Q: How does a binder cover an oily patch that is ringed with negative charge? That is the problem at this largely helical site on a ribbon-helix-helix protein CopG domain-containing protein, where leucines, isoleucines and methionines lie among glutamates and aspartates.

The target is: MAGSVLPIRLDPVLKKRLTAKAKAEGRSVSEQVRYYALLAMIAEENPELPLSMIQDILEGDEQAKQGLLEPYPWGVL

The starting nanobody is: QVQLVETGGGLVQPGGSLRLSCTASGFISEYLLLTWYRQAPGKQRELVAVILAGGSGTNYTDSVRGRFTISRDNTKNMVYLQMNSLKPEDTAVYYCNVSKSGSWGQGTQVTVSS

The predicted pose of the binder on its target:
């Protein structure tokens, strides 16, 4: 399922750090920004959960999408 | 406004299985977490399992990992907690919740007789 595009201008230092982090995690820069945005949004909504638990959830979701491991499609729409 | 109702609790023998259901009325954003918590008599409410509403990502507290499975049925707007290999220490009132935007319901009592 394709998303929409939101162009953003990034400070050069932040762009460098995001690019390095994306490479370390095996993601494109766009995927890394998406990951951080989602992580921040979920963390704000769940202040009682350790950040590491939320990271595990998001990483597991990425692996499931790559591996076709889930017997049911996940969609709320 | 989302309301969450827990069902499926009951009395079960050690080693048994039980499936809890959480029925949602209303829209749940795909970016919210759906969570099962439990509270045993005299103890604080503790996290049990969590699932991403719009995906397949899950996590569990260590004491239930490998025995409990959280899942979601998008067509029925339901969240499930399959509990296997139940132990007396799993005895508690179980609650489902949606991030900070939800409220706590009455819960469903699970009793594992020794």
């Amino acid at each position: 399922m394709a998303g929409s595009v939101l162009p953003i201008r990034l400070d050069p230092v932040l762009k460098k750090r995001l690019t390095a982090k994306a490479k370390a995690e095996g993601r494109s820069v766009s995927e890394q920004v998406r990951y951080y945005a989602l992580l921040a949004m979920i963390a704000e909504e769940n202040p009682e959960l350790p950040l590491s638990m939320i990271q595990d959830i998001l990483e597991g979701d990425e692996q499931a999408k790559q591996g076709l491991l889930e017997p049911y499609p996940w969609g709320v729409l | 406004q989302v309301q969450l109702v827990e069902t499926g609790g009951g009395l079960v023998q050690p080693g048994g299985s039980l499936r809890l259901s959480c029925t949602a009325s209303g829209f749940i954003s795909e970016y919210l977490l759906l969570t099962w918590y439990r509270q045993a008599p005299g103890k604080q409410r503790e996290l049990v399992a969590v699932i991403l509403a719009g995906g397949s990502g899950t996590n569990y507290t260590d004491s239930v990992r490998g025995r409990f499975t959280i899942s979601r049925d998008n067509t029925k707007n339901m969240v499930y907690l399959q509990m296997n290999s139940l132990k007396p220490e799993d005895t508690a009132v179980y609650y489902c919740n949606v991030s900070k935007s939800g409220s706590w319901g009455q819960g469903t009592q699970v009793t594992v007789s020794s």

A: It has to bury the hydrocarbon while leaving the acids water or hydrogen-bond partners. Structures and outcomes here all come from a computer model, with nothing measured in a lab. Each mutant is built on and compared with the reference, the best design so far. Numbering runs sequentially along each chain, not by an antibody scheme, and residues are the binder's unless called the target's.

Q: What comes of Val50 to Lys with Gly57 to Leu, both in CDR2?

A: The calculation disfavors the pair. Val50 rests against target Ile57, and Gly57 grazes target Ile57 and Asp61. The mutant cannot be placed reliably, so its contacts are unknown. A charge beside isoleucine could be costly, as could bulk in place of glycine.

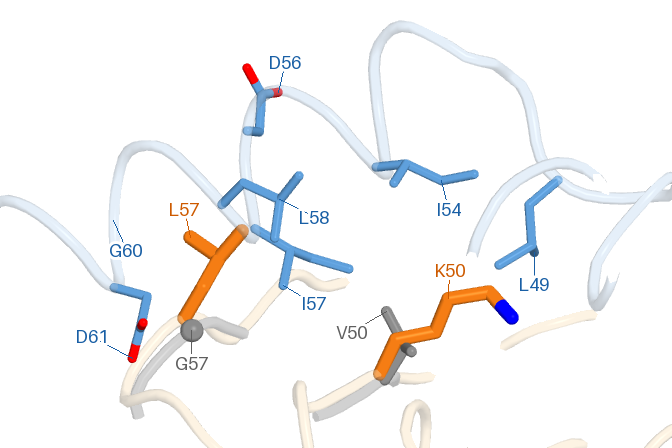
Val50 to Lys and Gly57 to Leu are overlaid on the earlier pose, with old side chains gray, new ones orange, and target residues, including Ile57 and Asp61, blue. The close-ups each come from a single predicted structure, whose polar contacts are dashed; the text goes by what most predictions agree on, which may be fewer bonds.

Q: And Leu32 to Lys with Leu33 to Tyr, in CDR1?

A: This is predicted to be damaging. Leu32 only brushes target Glu45, but Leu33 nestles against target Ile42, Asn46 and Ile57. Tyrosine may be too large there, although without a dependable pose, and with lysine added too, that is conjecture.

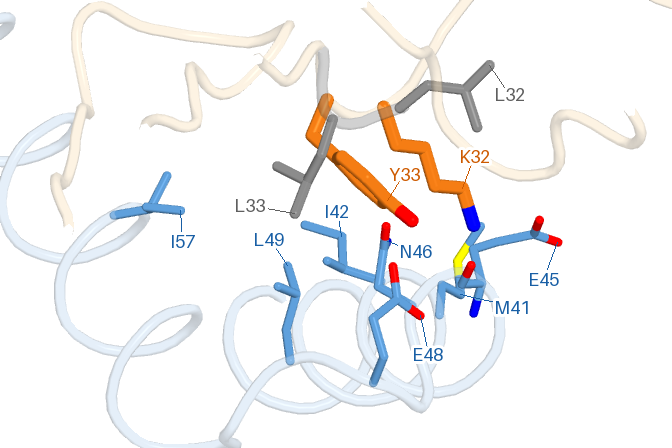
Leu33 to Tyr and Leu32 to Lys are overlaid on the earlier pose near target Ile42, Glu45 and Asn46.

Q: What about Leu52 to Arg with Ser56 to Asp, in CDR2?

A: It is inferior by the score, and its placement is uncertain. Leu52 lightly touches target Ile42, Ile57, Leu58 and Asp61, while Ser56 hydrogen-bonds to that aspartate. Arginine would bring charge to mostly nonpolar neighbors, and Asp56 would probably repel the acid.

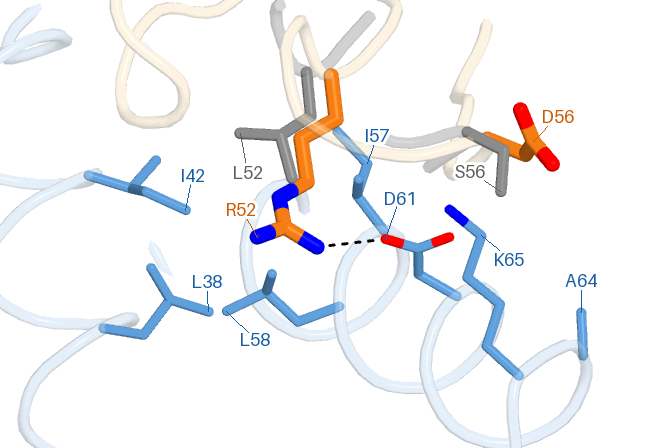
Leu52 to Arg and Ser56 to Asp appear with target Ile57, Leu58 and Asp61.

Q: How does Ser56 to Trp fare with Ser99 to Ile, in CDR3?

A: The calculation disfavors it. Both mutations remove a hydroxyl near polar groups, since Ser56 bonds to target Asp61 and Ser99 skims target Glu45 and Asn46. No trustworthy pose emerges to show which change matters.

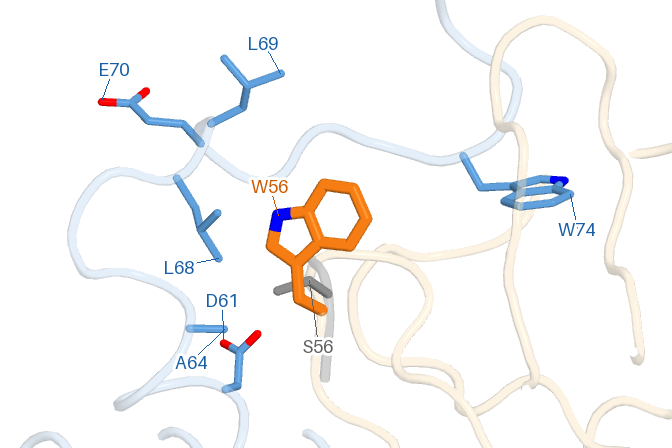
Ser56 to Trp appears with target Asp61, Ala64 and Trp74.

Q: What of Tyr31 to Ile and Leu33 to Lys in CDR1, plus Ser101 to Asn in CDR3?

A: They are predicted to be damaging, with the new contacts unresolved. In the reference, Tyr31 leans on target Leu38 and Ser101 hardly reaches target Glu45. Lysine between target Ile42 and Ile57 is a plausible cause, because burying a charge strips away its water.

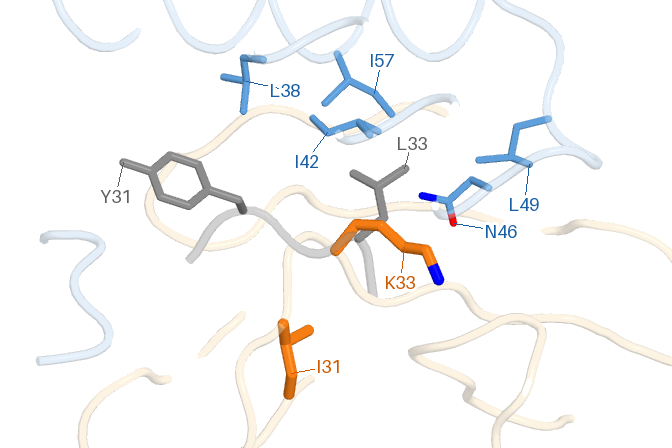
Leu33 to Lys and Tyr31 to Ile are overlaid on the earlier pose near target Leu38, Ile42 and Ile57.

Q: And Tyr31 to Trp alone?

A: It is predicted to be tolerated, leaving the reference unchanged. The pose shifts, and the larger ring reaches target Met41 as well as Leu38, but this extra contact brings no evident benefit.

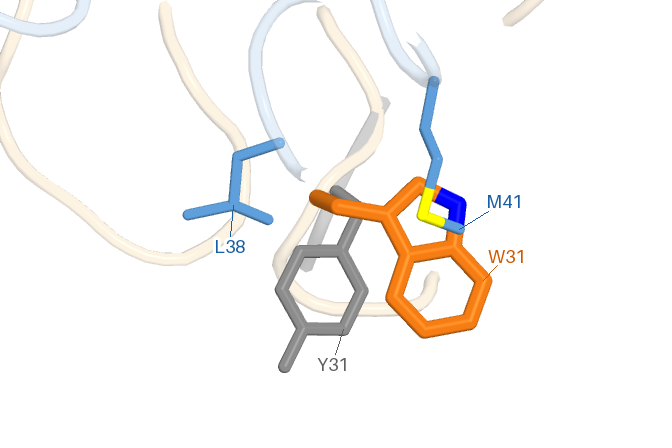
Tyr31 to Trp appears with target Leu38 and Met41.

Q: What happens with Leu33 to Arg and, in CDR2, Asn59 to Arg?

A: The mutant is inferior by the score and has no convincing pose. Asn59 lies against target Met53 and Ile57, and Leu33 shares that isoleucine. Although the site is acidic, these positions face largely nonpolar surface, which probably suits arginine poorly.

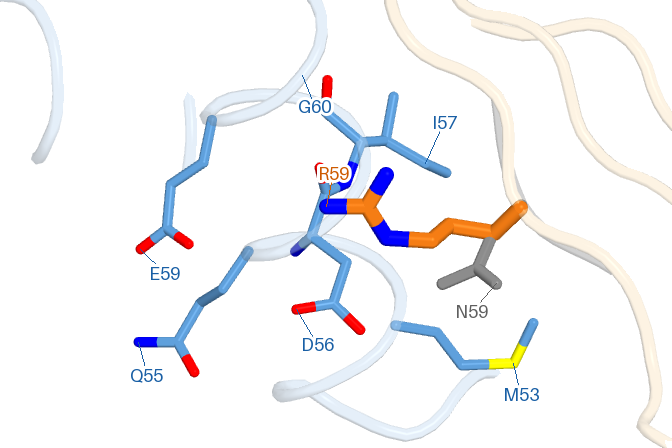
Asn59 to Arg is overlaid on the earlier pose near target Met53, Asp56 and Ile57.

Q: What about Leu33 to Val, with Ser101 to Gly and Gly102 to Asn in CDR3?

A: The calculation favors this mutant, which becomes the reference. Val33 keeps target Asn46 and Ile57, exchanges target Ile42 for Leu49, and adds a backbone hydrogen bond to that asparagine. Neither new CDR3 residue holds a steady contact. Elsewhere, Gly57 gains a backbone hydrogen bond to target Asp61, Tyr31 meets target Glu45, Lys100 moves from target Glu45 to Glu48, and Asn59 loses its packing. A smaller nonpolar side chain may let the backbone approach, but the three mutations share the credit.

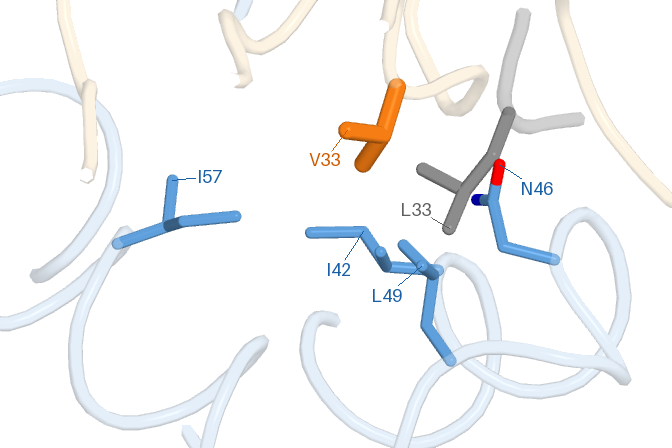
Leu33 to Val appears with target Ile42, Asn46, Leu49 and Ile57.

Q: And Thr58 to Ser, in CDR2, with Ser99 to Tyr?

A: The pair is predicted to be advantageous and is carried forward. Before and after, position 58 only grazes target Ile57, and position 99 target Glu45 and Asn46. The pose shifts, however: Val33 meets target Ile42, framework Leu47 meets target Leu49, and Leu52 settles against target Asp61, while Tyr31 leaves target Met41, Ile42 and Glu45. The benefit may come from this reseating.

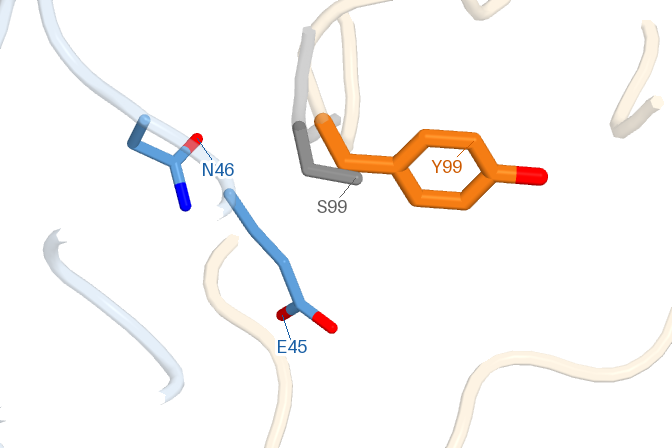
Ser99 to Tyr appears near target Glu45 and Asn46, with the old binder overlaid on the new pose.

Q: What does Gly54 to Thr do in CDR2?

A: It is superior by the score and joins the reference. Neither residue steadily touches the target, and Asn59 loses a hydrogen bond to target Asp56, so the contacts do not explain the gain. Threonine might restrict a flexible loop.

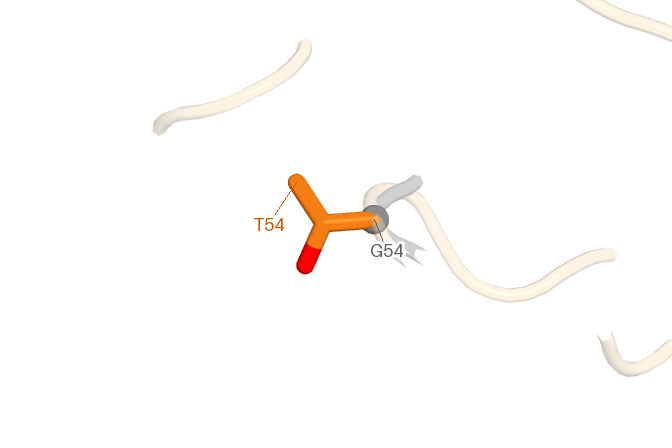
Gly54 to Thr is shown with no target residue close enough to draw.

Q: How about Leu52 to Ser?

A: The calculation strongly disfavors it. Leucine's packing against target Ile57 and Asp61 gives way to a hydrogen bond with that aspartate. The pose shifts, Ser56 loses its backbone bond to the same acid, and Lys100 stops packing against target Glu45. The new bond apparently cannot replace leucine's nonpolar bulk.

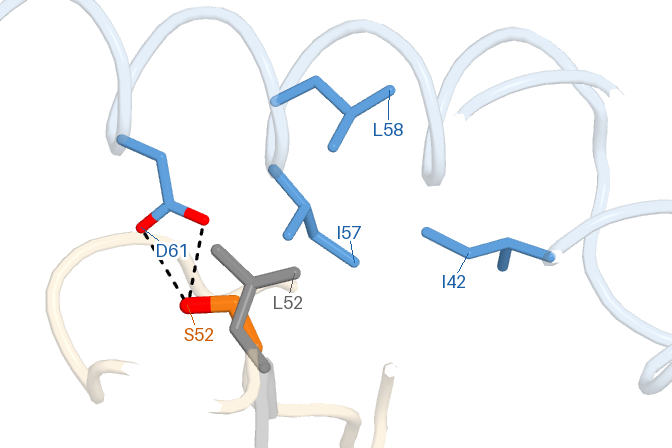
Leu52 to Ser appears with target Ile42, Ile57, Leu58 and Asp61.

Q: And Leu52 to His?

A: It is far inferior by the score. Histidine still lies against target Ile57 and Asp61, and Asn59 regains its bond to target Asp56, so lost contacts are no explanation. Taken with serine and arginine, this suggests that the position needs leucine's shape and oiliness.

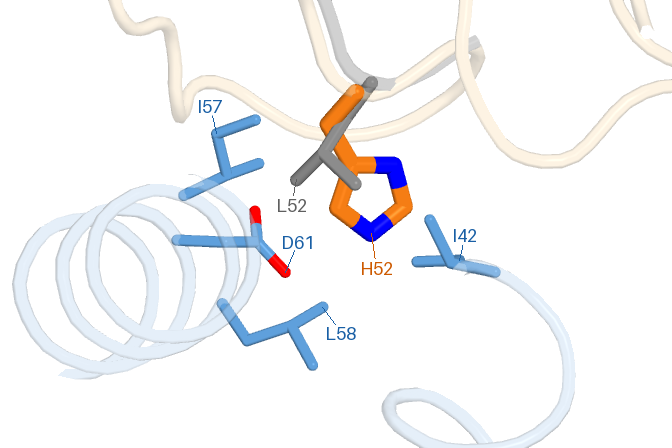
Leu52 to His appears with target Ile42, Ile57, Leu58 and Asp61.

Q: What comes of Gly55 to Glu, in CDR2?

A: It is predicted to be damaging. Glycine brushes target Asp61, whereas glutamate makes no lasting contact. The acids may repel, or the loop may need glycine's flexibility.

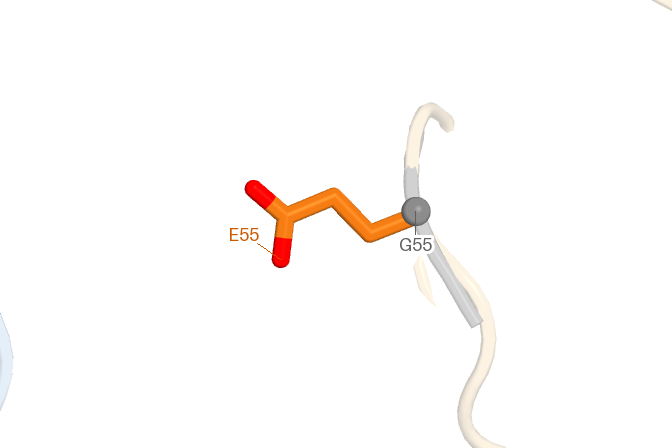
Gly55 to Glu is shown with the old binder overlaid on the new pose and no target residue close enough to draw.

Q: What about Ser56 to His?

A: The calculation is about neutral, and the reference keeps serine. Histidine retains the backbone hydrogen bond to target Asp61, adds one between their backbones, and touches target Ala64, all without a clear advantage.

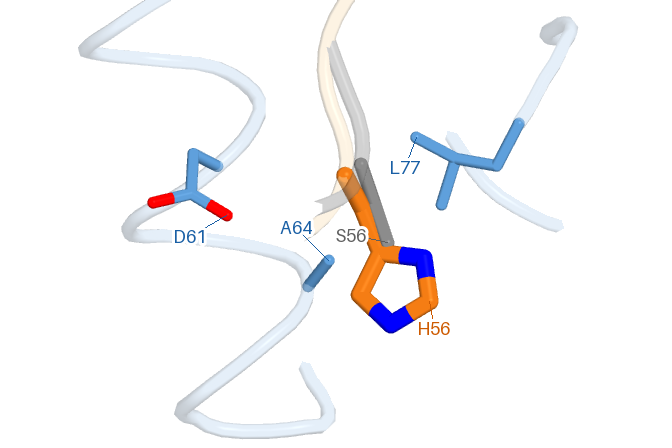
Ser56 to His appears with target Asp61, Ala64 and Leu77.

Q: And Thr35 to Val, in CDR1, with Ser56 to Arg?

A: The pair is inferior by the score. Thr35 skims target Asn46, whereas Val35 presses on target Leu49. Arg56 trades the backbone bond to target Asp61 for a salt bridge and lies against target Ala64 and Lys65, close to the latter's positive charge. Tyr31, Thr54 and Asn59 gain contacts, but Leu32 loses target Met41 and Ile42, and Val50 loses target Leu49. Repulsion and lost packing may outweigh the gains.

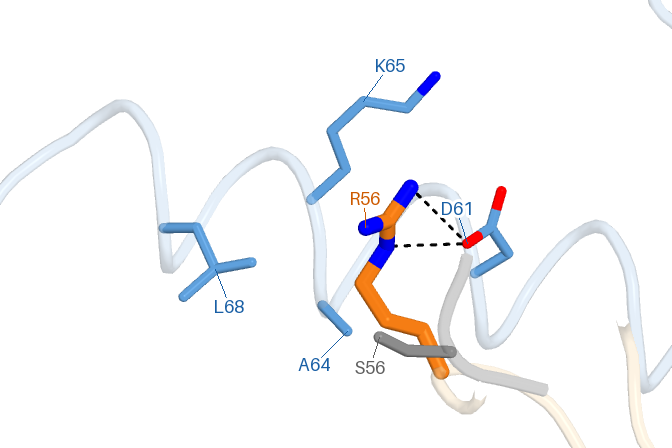
Ser56 to Arg appears with target Asp61, Ala64 and Lys65.

Q: How do Val33 to Thr, Ser56 to Thr and, in CDR3, Val98 to Gly fare?

A: They are predicted to be highly damaging. Thr33 keeps target Ile42 and hydrogen-bonds to target Asn46, Thr56 makes the same contacts as His56, and Tyr99 gains packing against target Glu45. Position 98 hardly touches target Asn46 either way. These contacts do not account for the drop; polarity at 33 or a loosened CDR3 might.

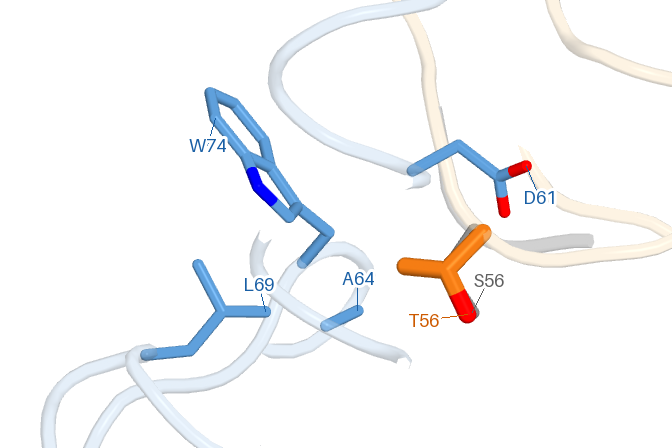
Ser56 to Thr appears with target Asp61 and Ala64.

Q: What of Ile28 to Leu in CDR1, with Tyr99 to Ser and Lys100 to Gly in CDR3?

A: The calculation disfavors them. Position 28 has no steady contact in either form, and Ser99 gains a hydrogen bond to target Glu45. Gly100 keeps the backbone bond with that glutamate but loses lysine's packing against target Glu45 and Pro47 and its bond to the backbone of target Glu44. Framework Tyr37 also loses packing against target Glu48. Removing lysine is a plausible cause, though it is not isolated.

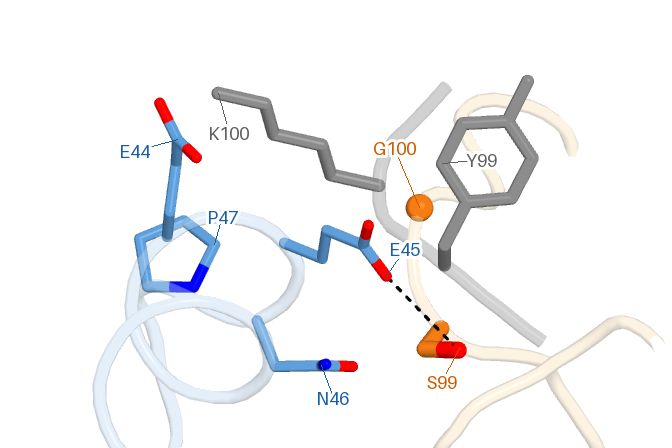
Lys100 to Gly and Tyr99 to Ser appear with target Glu44, Glu45, Asn46 and Pro47.

Q: Which design comes out best overall?

A: The one carrying Leu33 to Val, Gly54 to Thr, Thr58 to Ser, Ser99 to Tyr, Ser101 to Gly and Gly102 to Asn. It is far superior to the start by the score, and its interface is predicted with moderate confidence.

Its sequence is: QVQLVETGGGLVQPGGSLRLSCTASGFISEYLVLTWYRQAPGKQRELVAVILATGSGSNYTDSVRGRFTISRDNTKNMVYLQMNSLKPEDTAVYYCNVYKGNSWGQGTQVTVSS

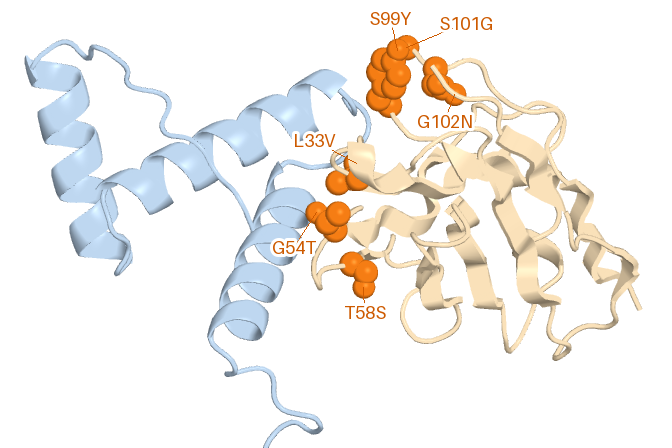
The final complex shows the target in pale blue and the binder in pale orange, with side chains that differ from the start as orange spheres.

Q: So what does this target want from a binder?

A: The predictions favor an aliphatic center: Leu32 and Val33 on target Ile42, Leu47 and Val50 across target Leu49, Met53 and Ile57, and Leu52 on target Ile57 and Asp61. Single mutations make the clearest case for Leu52. Asn59 also covers target Met53 and Ile57.

Around that center they favor polar partners, with Tyr37 bonding to target Glu48, Ser56 making a backbone bond to target Asp61, and Lys100 lying along target Glu44, Glu45 and Pro47. Histidine is tolerated at 56, and threonine is preferred to glycine at 54 despite making no steady contact.

They argue against polar replacements at 52 and glutamate at 55. Less certainly, because the mutations come in groups, they discourage charge at 33, 50, 56 or 59, and glycine at 98 or 100. An added hydrogen bond or salt bridge does not by itself promise better predicted binding, especially when nonpolar packing is lost.